Fitting a nanobody to a greasy strand edge on RimM

The target is the ribosome maturation factor RimM from a Marinimicrobia bacterium, a protein that helps assemble the small ribosomal subunit. The site poses a mixed chemical problem. Much of it is oily: I119, L120, W121, F137, L138, I139 and P140 lie on strands, with L122, P123, I145, M161 and L164 on nearby loops. Scattered among them are the acids E118, E136 and E162 and the polar Q135. A binder must bury greasy surface without stranding the charges, and must also satisfy the hydrogen-bonding groups of the strands' backbones. Both the structures and the verdicts on binding here are computed predictions, not laboratory measurements, so whether any of these designs really binds is unknown.

Target sequence: MNKLFPIGKVVRATGMKGAVSVRPLSRYFDDYVHSHPLHVGFSEEFSSIVQLSDVIGAGKKRRFIFTGMQDRDGAETMVGQTIFAVVDDSDAIHFVSGDLIGYDVVTDSGRLIGELGEILWLPANDAYVIYSGDQEFLIPIIPEIVKEISHPQRAVMITPMEGLLD

The binder is a nanobody, numbered sequentially along its chain. Its starting sequence is the first parent sequence.

Starting binder: QVQLQESGGGSVQAGGSLRLSCVASGSISSFDSVDWYRQAPGKQRELVAGIKSDGTTDYGDFVKGRFTISRDNAKNTVYLQMDSLKPEDTAVYYCAAVKKVVGFVKRIYWGHGTQVTVSS

In silico complex, binder last:
């Protein structure tokens, strides 16, 4: 199922060619802005399809030009709007959504491990910080460990850990 | 109870340097690693640097050789030397001590954080 996921916020229009500067909302911004279909708008409901037509500069000084925003007046209308990427269930960004904070963390047998308290950014893969009583546990977000997300049940399912369950 | 106390934060101009310190109440060598994380407003907390008990170090991709983590077991202290600071390094920096429990599961203990502000 395809879904819009916020990846960046337009903060400023720059220059005469309709370029904008963007504040990333996700560590996946750099990958997804190039690799995924994009929408721009004040919300998912009030967003329009766009294509990235050009990138000027490098690193944090990059500026972005989107189709239909080829002059400064067009770019100024984007200021304050959010860039969304179209993602599917296979995309890693689903497992690092801030919406997951507060979900129960359970095993595949339904045993409650704790509550998801924070998501940490790490070089190889991100990690969950799980609150369990007076303890905080760190679990990597990798397919071997994190199996499923249930939004209706507000739960994240992980593989049981030897010793933790004993 | 493990307690971690950060110090050395503050304000500096871009291109400047700061040295952060993290002092532990218990033996720092009893942990599998001691790490520095940072969190800017509206962003997730991210690894800056880590140092394992065997001396192995790891760095976040954004560091690009600008920071150096080190450990002094006699002083029970981990240091983060930050050079060539940029405005995007502005964040609260947290010390964290990490101990393996089982498999991929670890326990993590946090310090209170120290503010680093880099002006352009």
């Amino acid at each position: 199922m395809n879904k819009l996921f916020p990846i960046g916020k337009v903060v400023r229009a720059t220059g005469m060619k309709g370029a904008v500067s963007v504040r990333p909302l996700s560590r996946y911004f750099d990958d997804y802005v190039h690799s995924h279909p994009l929408h721009v708008g004040f919300s998912e409901e009030f967003s329009s399809i766009v294509q990235l037509s050009d990138v000027i500069g490098a690193g944090k000084k990059r500026r972005f030009i989107f189709t239909g925003m080829q002059d400064r007046d067009g770019a100024e209308t984007m200021v304050g709007q959010t860039i969304f990427a179209v993602v599917d269930d296979s995309d890693a960004i689903h497992f690092v959504s801030g919406d997951l904070i507060g979900y129960d963390v359970v095993t595949d047998s339904g045993r409650l491990i704790g509550e998801l308290g924070e998501i940490l950014w790490l070089p190889a893969n991100d990690a969950y910080v799980i609150y369990s009583g007076d303890q905080e546990f760190l679990i990597p977000i990798i397919p071997e460990i994190v199996k499923e997300i249930s939004h209706p049940q507000r739960a994240v399912m992980i593989t049981p850990m030897e010793g933790l369950l004993d | 109870q493990v307690q971690l106390q950060e110090s050395g934060g503050g304000s500096v101009q871009a291109g400047g340097s700061l040295r952060l310190s993290c002092v532990a109440s218990g033996s720092i060598s009893s942990f599998d690693s001691v790490d520095w994380y940072r969190q800017a407003p509206g962003k997730q907390r991210e690894l800056v640097a880590g140092i394992k008990s065997d001396g192995t170090t790891d760095y976040g991709d954004f560091v690009k050789g600008r920071f150096t983590i080190s450990r002094d077991n006699a002083k029970n202290t981990v240091y983060l030397q930050m050079d060539s600071l940029k405005p995007e390094d502005t964040a609260v920096y947290y010390c964290a001590a990490v101990k393996k429990v089982v498999g991929f599961v670890k326990r993590i203990y946090w310090g209170h954080g120290t503010q680093v502000t880099v002006s352009s």

In the starting model, two parts of the nanobody do the work. Framework residues Y37, Q44, R45, E46, L47 and W110 cover the target's E118–P123 stretch, where R45 forms a salt bridge with E118. The CDR3 loop runs along the target's Q135–P140 strand: the backbones of K106 and I108 hydrogen-bond with those of L138 and E136, while the side chains of V101, V102, F104, V105 and R107 pack nearby. Each variant below is compared with the parent sequence, meaning the best design so far.

One would expect the Y59K/V105P variant, compared with the parent sequence, to bind the target more weakly. In the parent, V105 in CDR3 nestles against the target's F137, I139 and M161, while Y59 in CDR2 only grazes P123. Neither new residue can be placed reliably in the model. Proline restricts the backbone, which probably suits this closely paired loop poorly, though the two mutations are not separated. The parent stays.

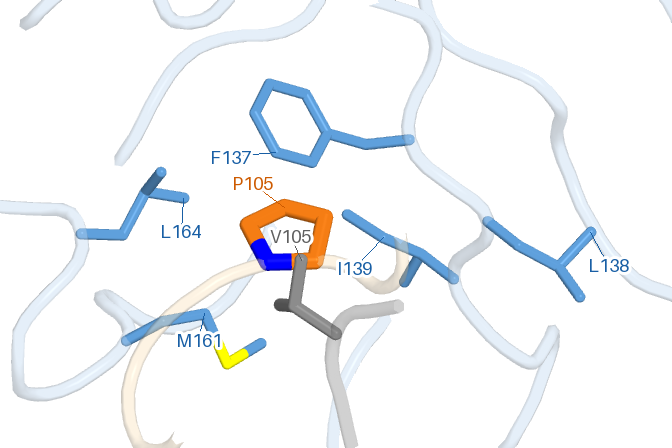
V105P laid onto the parent's pose, with the old side chain in gray, the new one in orange and target residues F137, I139 and M161 among those in blue. Throughout, dashed lines are the polar contacts of just the one model drawn; the description keeps to bonds found in a majority of the models.

Once F104Q/R107F is made, the interaction with the target is predicted to be undermined. F104 sits in CDR3 against the target's P140, I142 and I145, and R107 lies against Q135. The model gives no dependable position for either replacement. Glutamine puts a polar group where the neighbors are oily, a plausible cost; the share owed to R107F is unknown. The parent is unchanged.

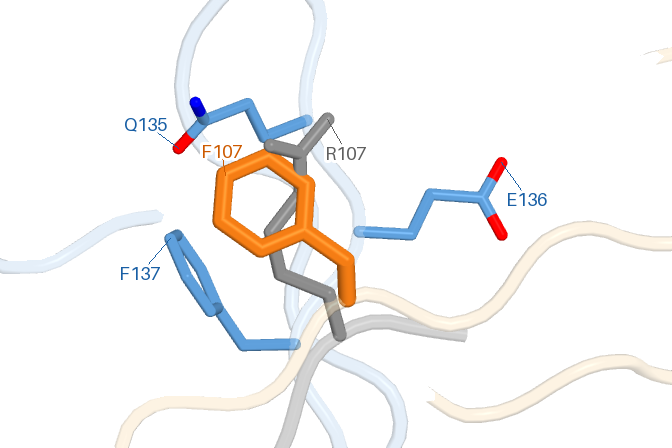
R107F laid onto the parent's pose, near target residues Q135, E136 and F137.

The V102P/F104M variant is built from the same parent sequence. Toward the target, it is predicted to be the weaker binder. V102 packs against the target's E162 and L164, and F104 fills the P140, I142 and I145 patch. Methionine is still greasy, so lost polarity match is not the obvious culprit; the rigid proline may be, but the pair cannot tell us. Neither new contact is modelled with confidence, and the variant is set aside.

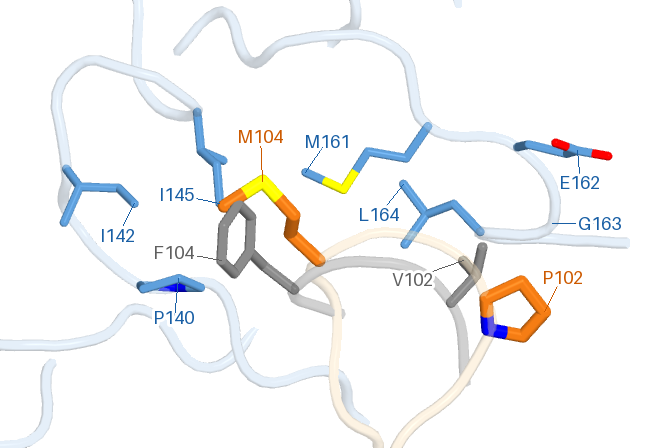
V102P and F104M, with target residues P140, I142, I145, E162 and L164 among those drawn.

One would expect the V102I/I108Q variant to bind the target more weakly than the parent sequence. I108 packs on the target's E136 and pairs with it through the backbone. Glutamine could in principle keep the backbone pairing but gives up an oily side chain, while V102I merely adds bulk beside E162 and L164. The loss of greasy character at 108 is a reasonable suspect, not a proven one, since the model places neither residue securely. The parent stays.

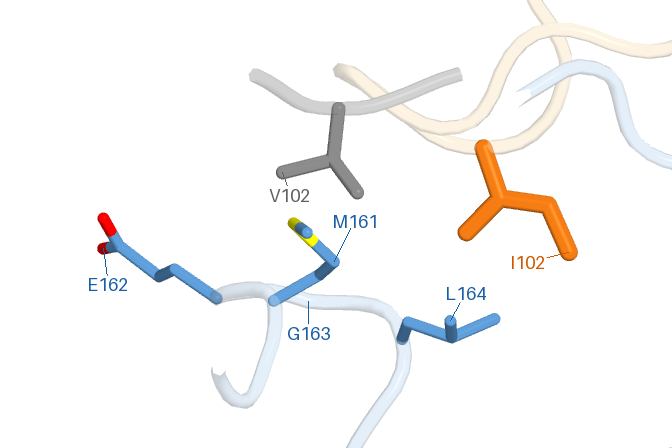
V102I laid onto the parent's pose, near target residues M161, E162, G163 and L164.

Once Y59G/R107Y is made, the interaction with the target is predicted to be undermined. Y59 had little contact to lose, only a light touch on P123, whereas R107 packs on the target's Q135. The new tyrosine brings a large aromatic ring to that spot, and its size may fit badly. The contacts cannot confirm this, because the variant's interface is not modelled reliably. The parent is retained.

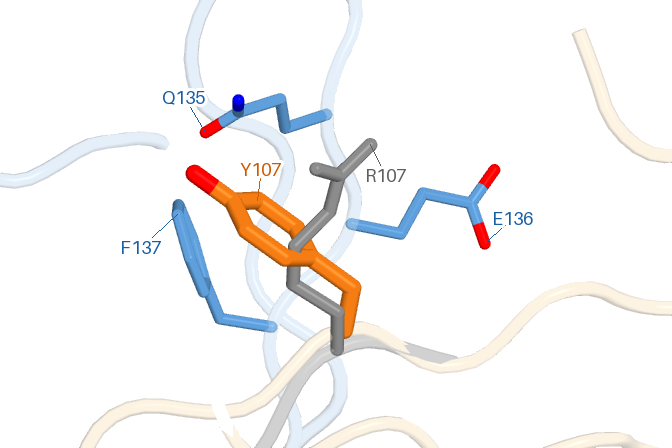
R107Y laid onto the parent's pose, near target residues Q135, E136 and F137.

The K106N/R107T variant is built from the parent sequence. Toward the target, it is predicted to be the weaker binder. K106 contributes through its backbone, which pairs with that of the target's L138, and R107 packs on Q135. Both replacements are shorter and polar, so they probably offer less side-chain cover over the strand. Neither settles into a trustworthy position, and the parent stays.

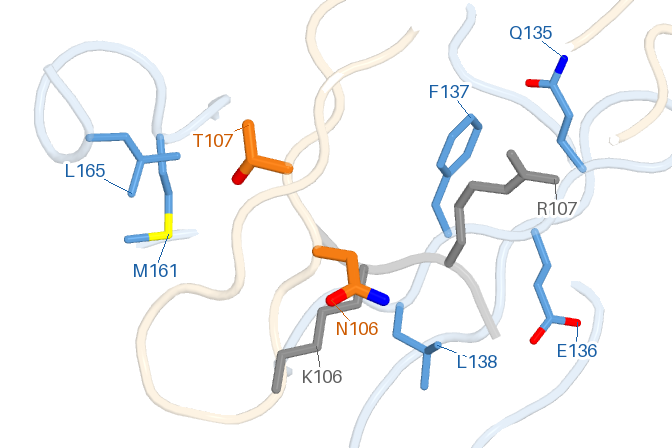
K106N and R107T, with target residues Q135, E136, F137 and L138 among those drawn.

One would expect the F104N/I108F variant, compared with the parent sequence, to bind the target more weakly. Asparagine replaces the phenylalanine that covers the target's P140, I142 and I145, and phenylalanine replaces the isoleucine beside E136. A small polar group among oily neighbors is a likely liability at 104; the bulkier ring at 108 may add to it. With no reliable contacts for either, the blame cannot be divided. The parent is unchanged.

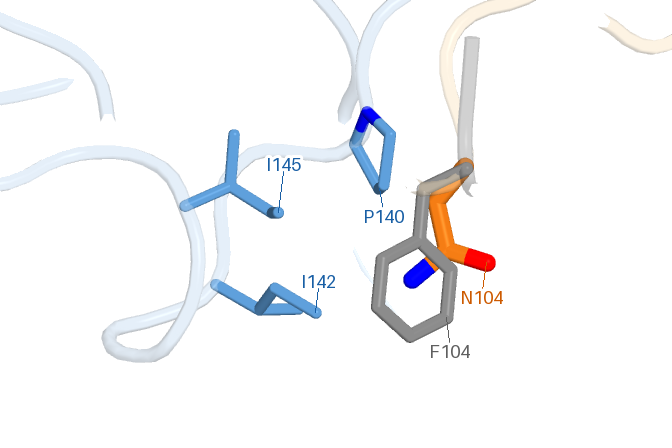
F104N laid onto the parent's pose, near target residues P140, I142 and I145.

Once D58P/I108Y is made, the interaction with the target is predicted to be undermined. D58 in CDR2 makes only a passing contact with P123, so the more consequential change may be at I108, which packs on the target's E136. Tyrosine is larger than isoleucine and carries a hydroxyl, and may not fit the same space. Neither residue is placed dependably in the variant. The parent stays.

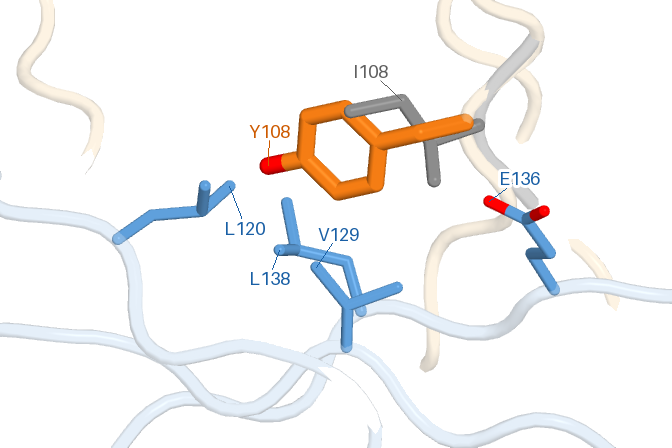
I108Y laid onto the parent's pose, near target residues L120, V129, E136 and L138.

The D58A/I108E variant is built from the parent sequence. Toward the target, it is predicted to be the weaker binder. Here the chemistry at 108 is easy to read: glutamate sets a negative charge next to the target's own E136, where like charges should repel. Removing D58's charge near P123 does not rescue the pair, and the model finds no secure position for either new residue. The parent is kept.

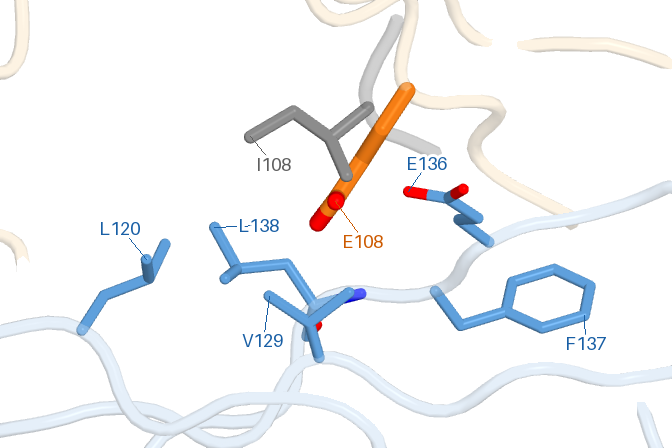
I108E laid onto the parent's pose, near target residues E136, F137 and L138, among others.

One would expect the K100R/R107L variant, compared with the parent sequence, to bind the target more tightly. Position 100 in CDR3 has no steady contact with the target before or after, and the mutation keeps its positive charge. At 107, arginine touched only Q135; leucine packs on both Q135 and F137, and K106 now packs on L138 as well. A compact oily side chain beside F137 is the likelier source of the gain, although K100R is not tested alone. This variant becomes the new parent sequence.

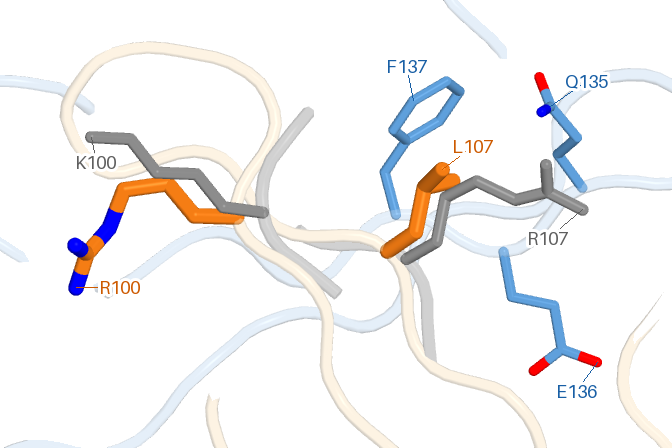
K100R and R107L, with target residues Q135, E136 and F137.

Once V102A/L107R is made in this new parent, the interaction with the target is predicted to be undermined. The arginine returns to 107, where it hydrogen-bonds to the target's Q135 but no longer packs on F137. V102, which packed on E162, becomes an alanine that just brushes G163. V101 picks up contact with F137, evidently without full compensation. Lost greasy cover probably matters at one or both positions. The parent stays.

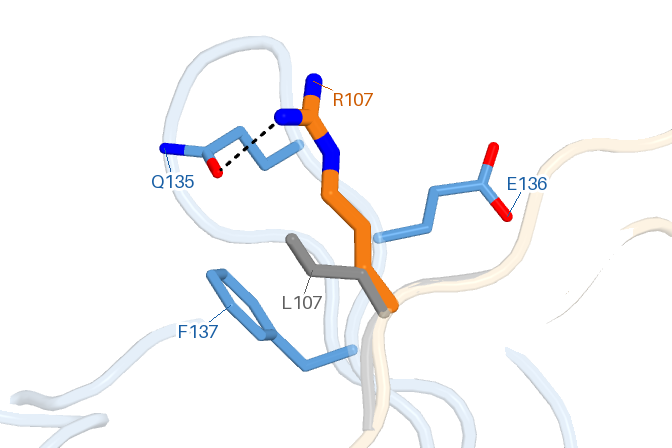
L107R, with target residues Q135, E136 and F137.

The K106G/L107P variant is built from the same parent. Toward the target, it is predicted to be much the weaker binder. K106 pairs with the target's L138 through its backbone and packs on it, while L107 covers Q135 and F137. Glycine loosens the chain and proline constrains it, so the pair probably disturbs the extended stretch that lies along the strand. Neither residue retains a reliable position, and the parent is unchanged.

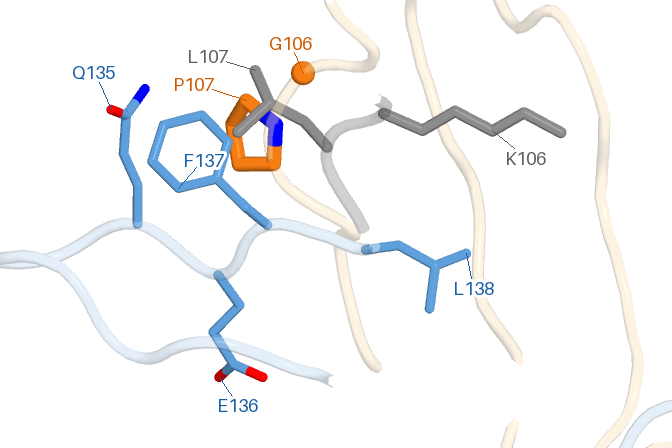
K106G and L107P laid onto the parent's pose, near target residues Q135, E136, F137 and L138.

One would expect the V102H/I108Y variant to bind the target much more weakly than the parent sequence. In this parent, I108 packs on both E136 and L138 of the target, besides its backbone pairing with E136, and V102 packs on E162. Both replacements are larger and more polar than the aliphatic residues they displace, a probable mismatch. The model places neither with confidence, so their shares stay unknown. The parent stays.

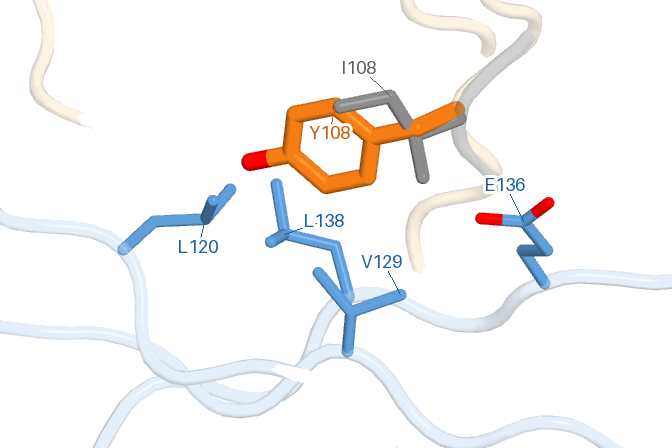
I108Y laid onto the parent's pose, near target residues L120, V129, E136 and L138.

Once Y59L/L107F is made, the interaction with the target is predicted to be severely undermined. Y59 barely reaches P123, while L107 packs on the target's Q135 and F137. Phenylalanine is as oily as leucine, so greasiness alone does not guarantee a fit; the ring's size and flat shape may be at fault. With Y59L alongside and no dependable pose, that remains a guess. The parent is retained.

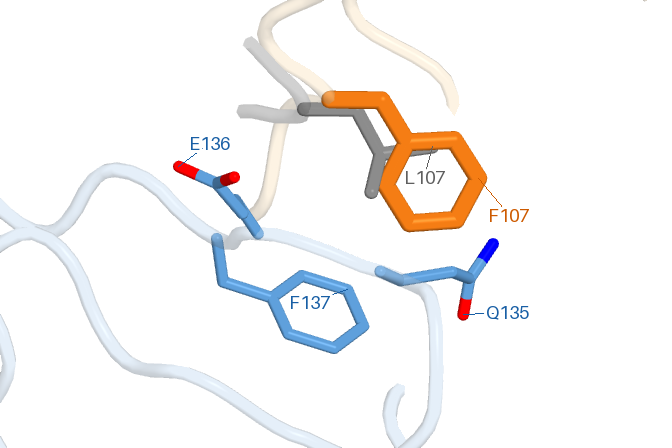
L107F laid onto the parent's pose, near target residues Q135, E136 and F137.

The D58Y/V98L variant is built from the parent sequence. Toward the target, it is predicted to be the stronger binder. The contacts do not explain why: D58's faint touch on P123 disappears, V98L in CDR3 only skims L138 as valine did, and K106 stops packing on L138. The benefit may be indirect, but nothing here shows how, or which mutation supplies it. This variant becomes the new parent sequence.

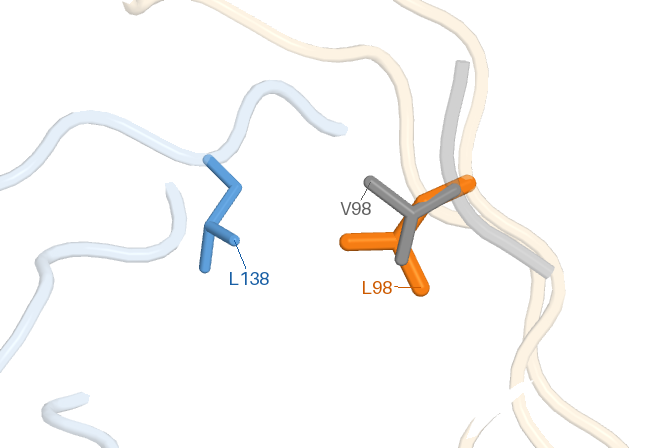
V98L, with target residue L138.

One would expect the F104P/K106Y variant, compared with the parent sequence, to bind the target more tightly. Proline at 104 still packs on the target's P140 and I145 but gives up I142. Tyrosine at 106 keeps the backbone hydrogen bond with L138, and I108 gains packing on that same residue. Against this, Q44 loses a hydrogen bond to W121, L47 its packing on L122, and V105 its packing on F137. The tally does not clearly account for the improvement; at least proline stays oily at an oily patch. This variant becomes the new parent sequence.

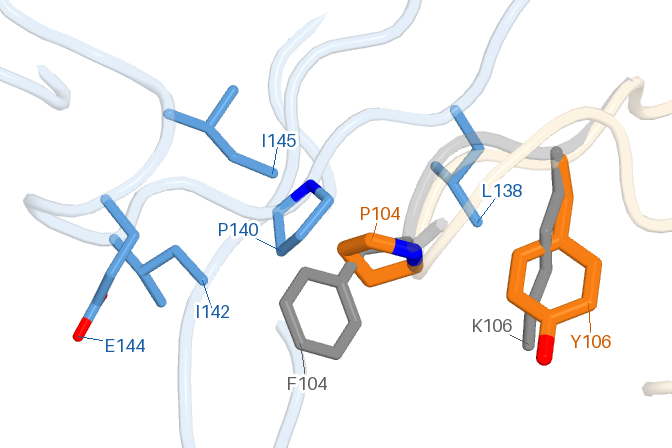
F104P and K106Y, with target residues L138, P140, I142 and I145 among those drawn.

That makes it the best design overall, predicted to bind far more tightly than the starting nanobody, with a modelled interface that is only moderately confident. It carries D58Y, V98L, K100R, F104P, K106Y and R107L.

Final binder: QVQLQESGGGSVQAGGSLRLSCVASGSISSFDSVDWYRQAPGKQRELVAGIKSDGTTYYGDFVKGRFTISRDNAKNTVYLQMDSLKPEDTAVYYCAALKRVVGPVYLIYWGHGTQVTVSS

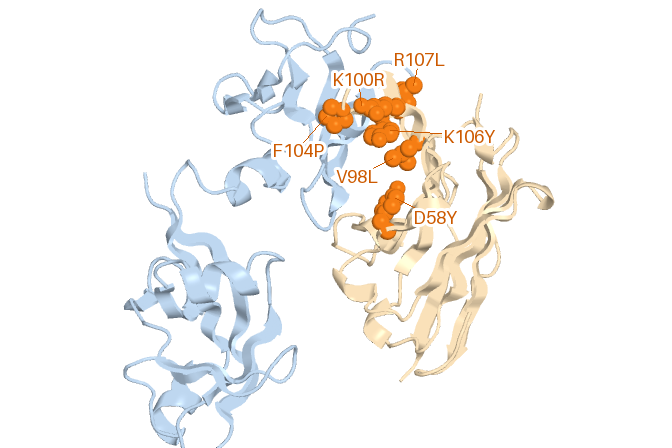
The whole final complex, with the target in pale blue, the binder in pale orange and the side chains that differ from the start as orange spheres.

What, then, does this target seem to want? The predictions favor a CDR3 that lies along the Q135–P140 strand, with the backbones of residues 106 and 108 pairing with L138 and E136. Position 108 should probably stay isoleucine: glutamine, phenylalanine, tyrosine and glutamate all appear in weaker variants, though always with a partner mutation. Position 107 favors leucine, which reaches Q135 and F137; arginine, threonine, proline and the aromatic residues appear only on the losing side of their comparisons, again never alone.

Position 104 faces P140 and I145 and is best kept oily. Polar glutamine and asparagine fare poorly there, but so does methionine when paired with V102P, so greasiness is not the whole story. Position 102 favors the original valine over proline, isoleucine, alanine or histidine, with the same caution about paired changes. Position 106 tolerates tyrosine, while asparagine and glycine come with losses.

Proline deserves care. It appears in weaker variants at 58, 102, 105 and 107, yet in a stronger one at 104, so its effect seems to depend on position. In CDR2, contact with the target is slight, and D58Y helps only in company with V98L, for reasons the model leaves open. The framework face, never mutated here, is worth preserving: R45 answers the acid E118, the backbones of R45 and L47 pair with W121, and W110 covers L120 and hydrogen-bonds to E136.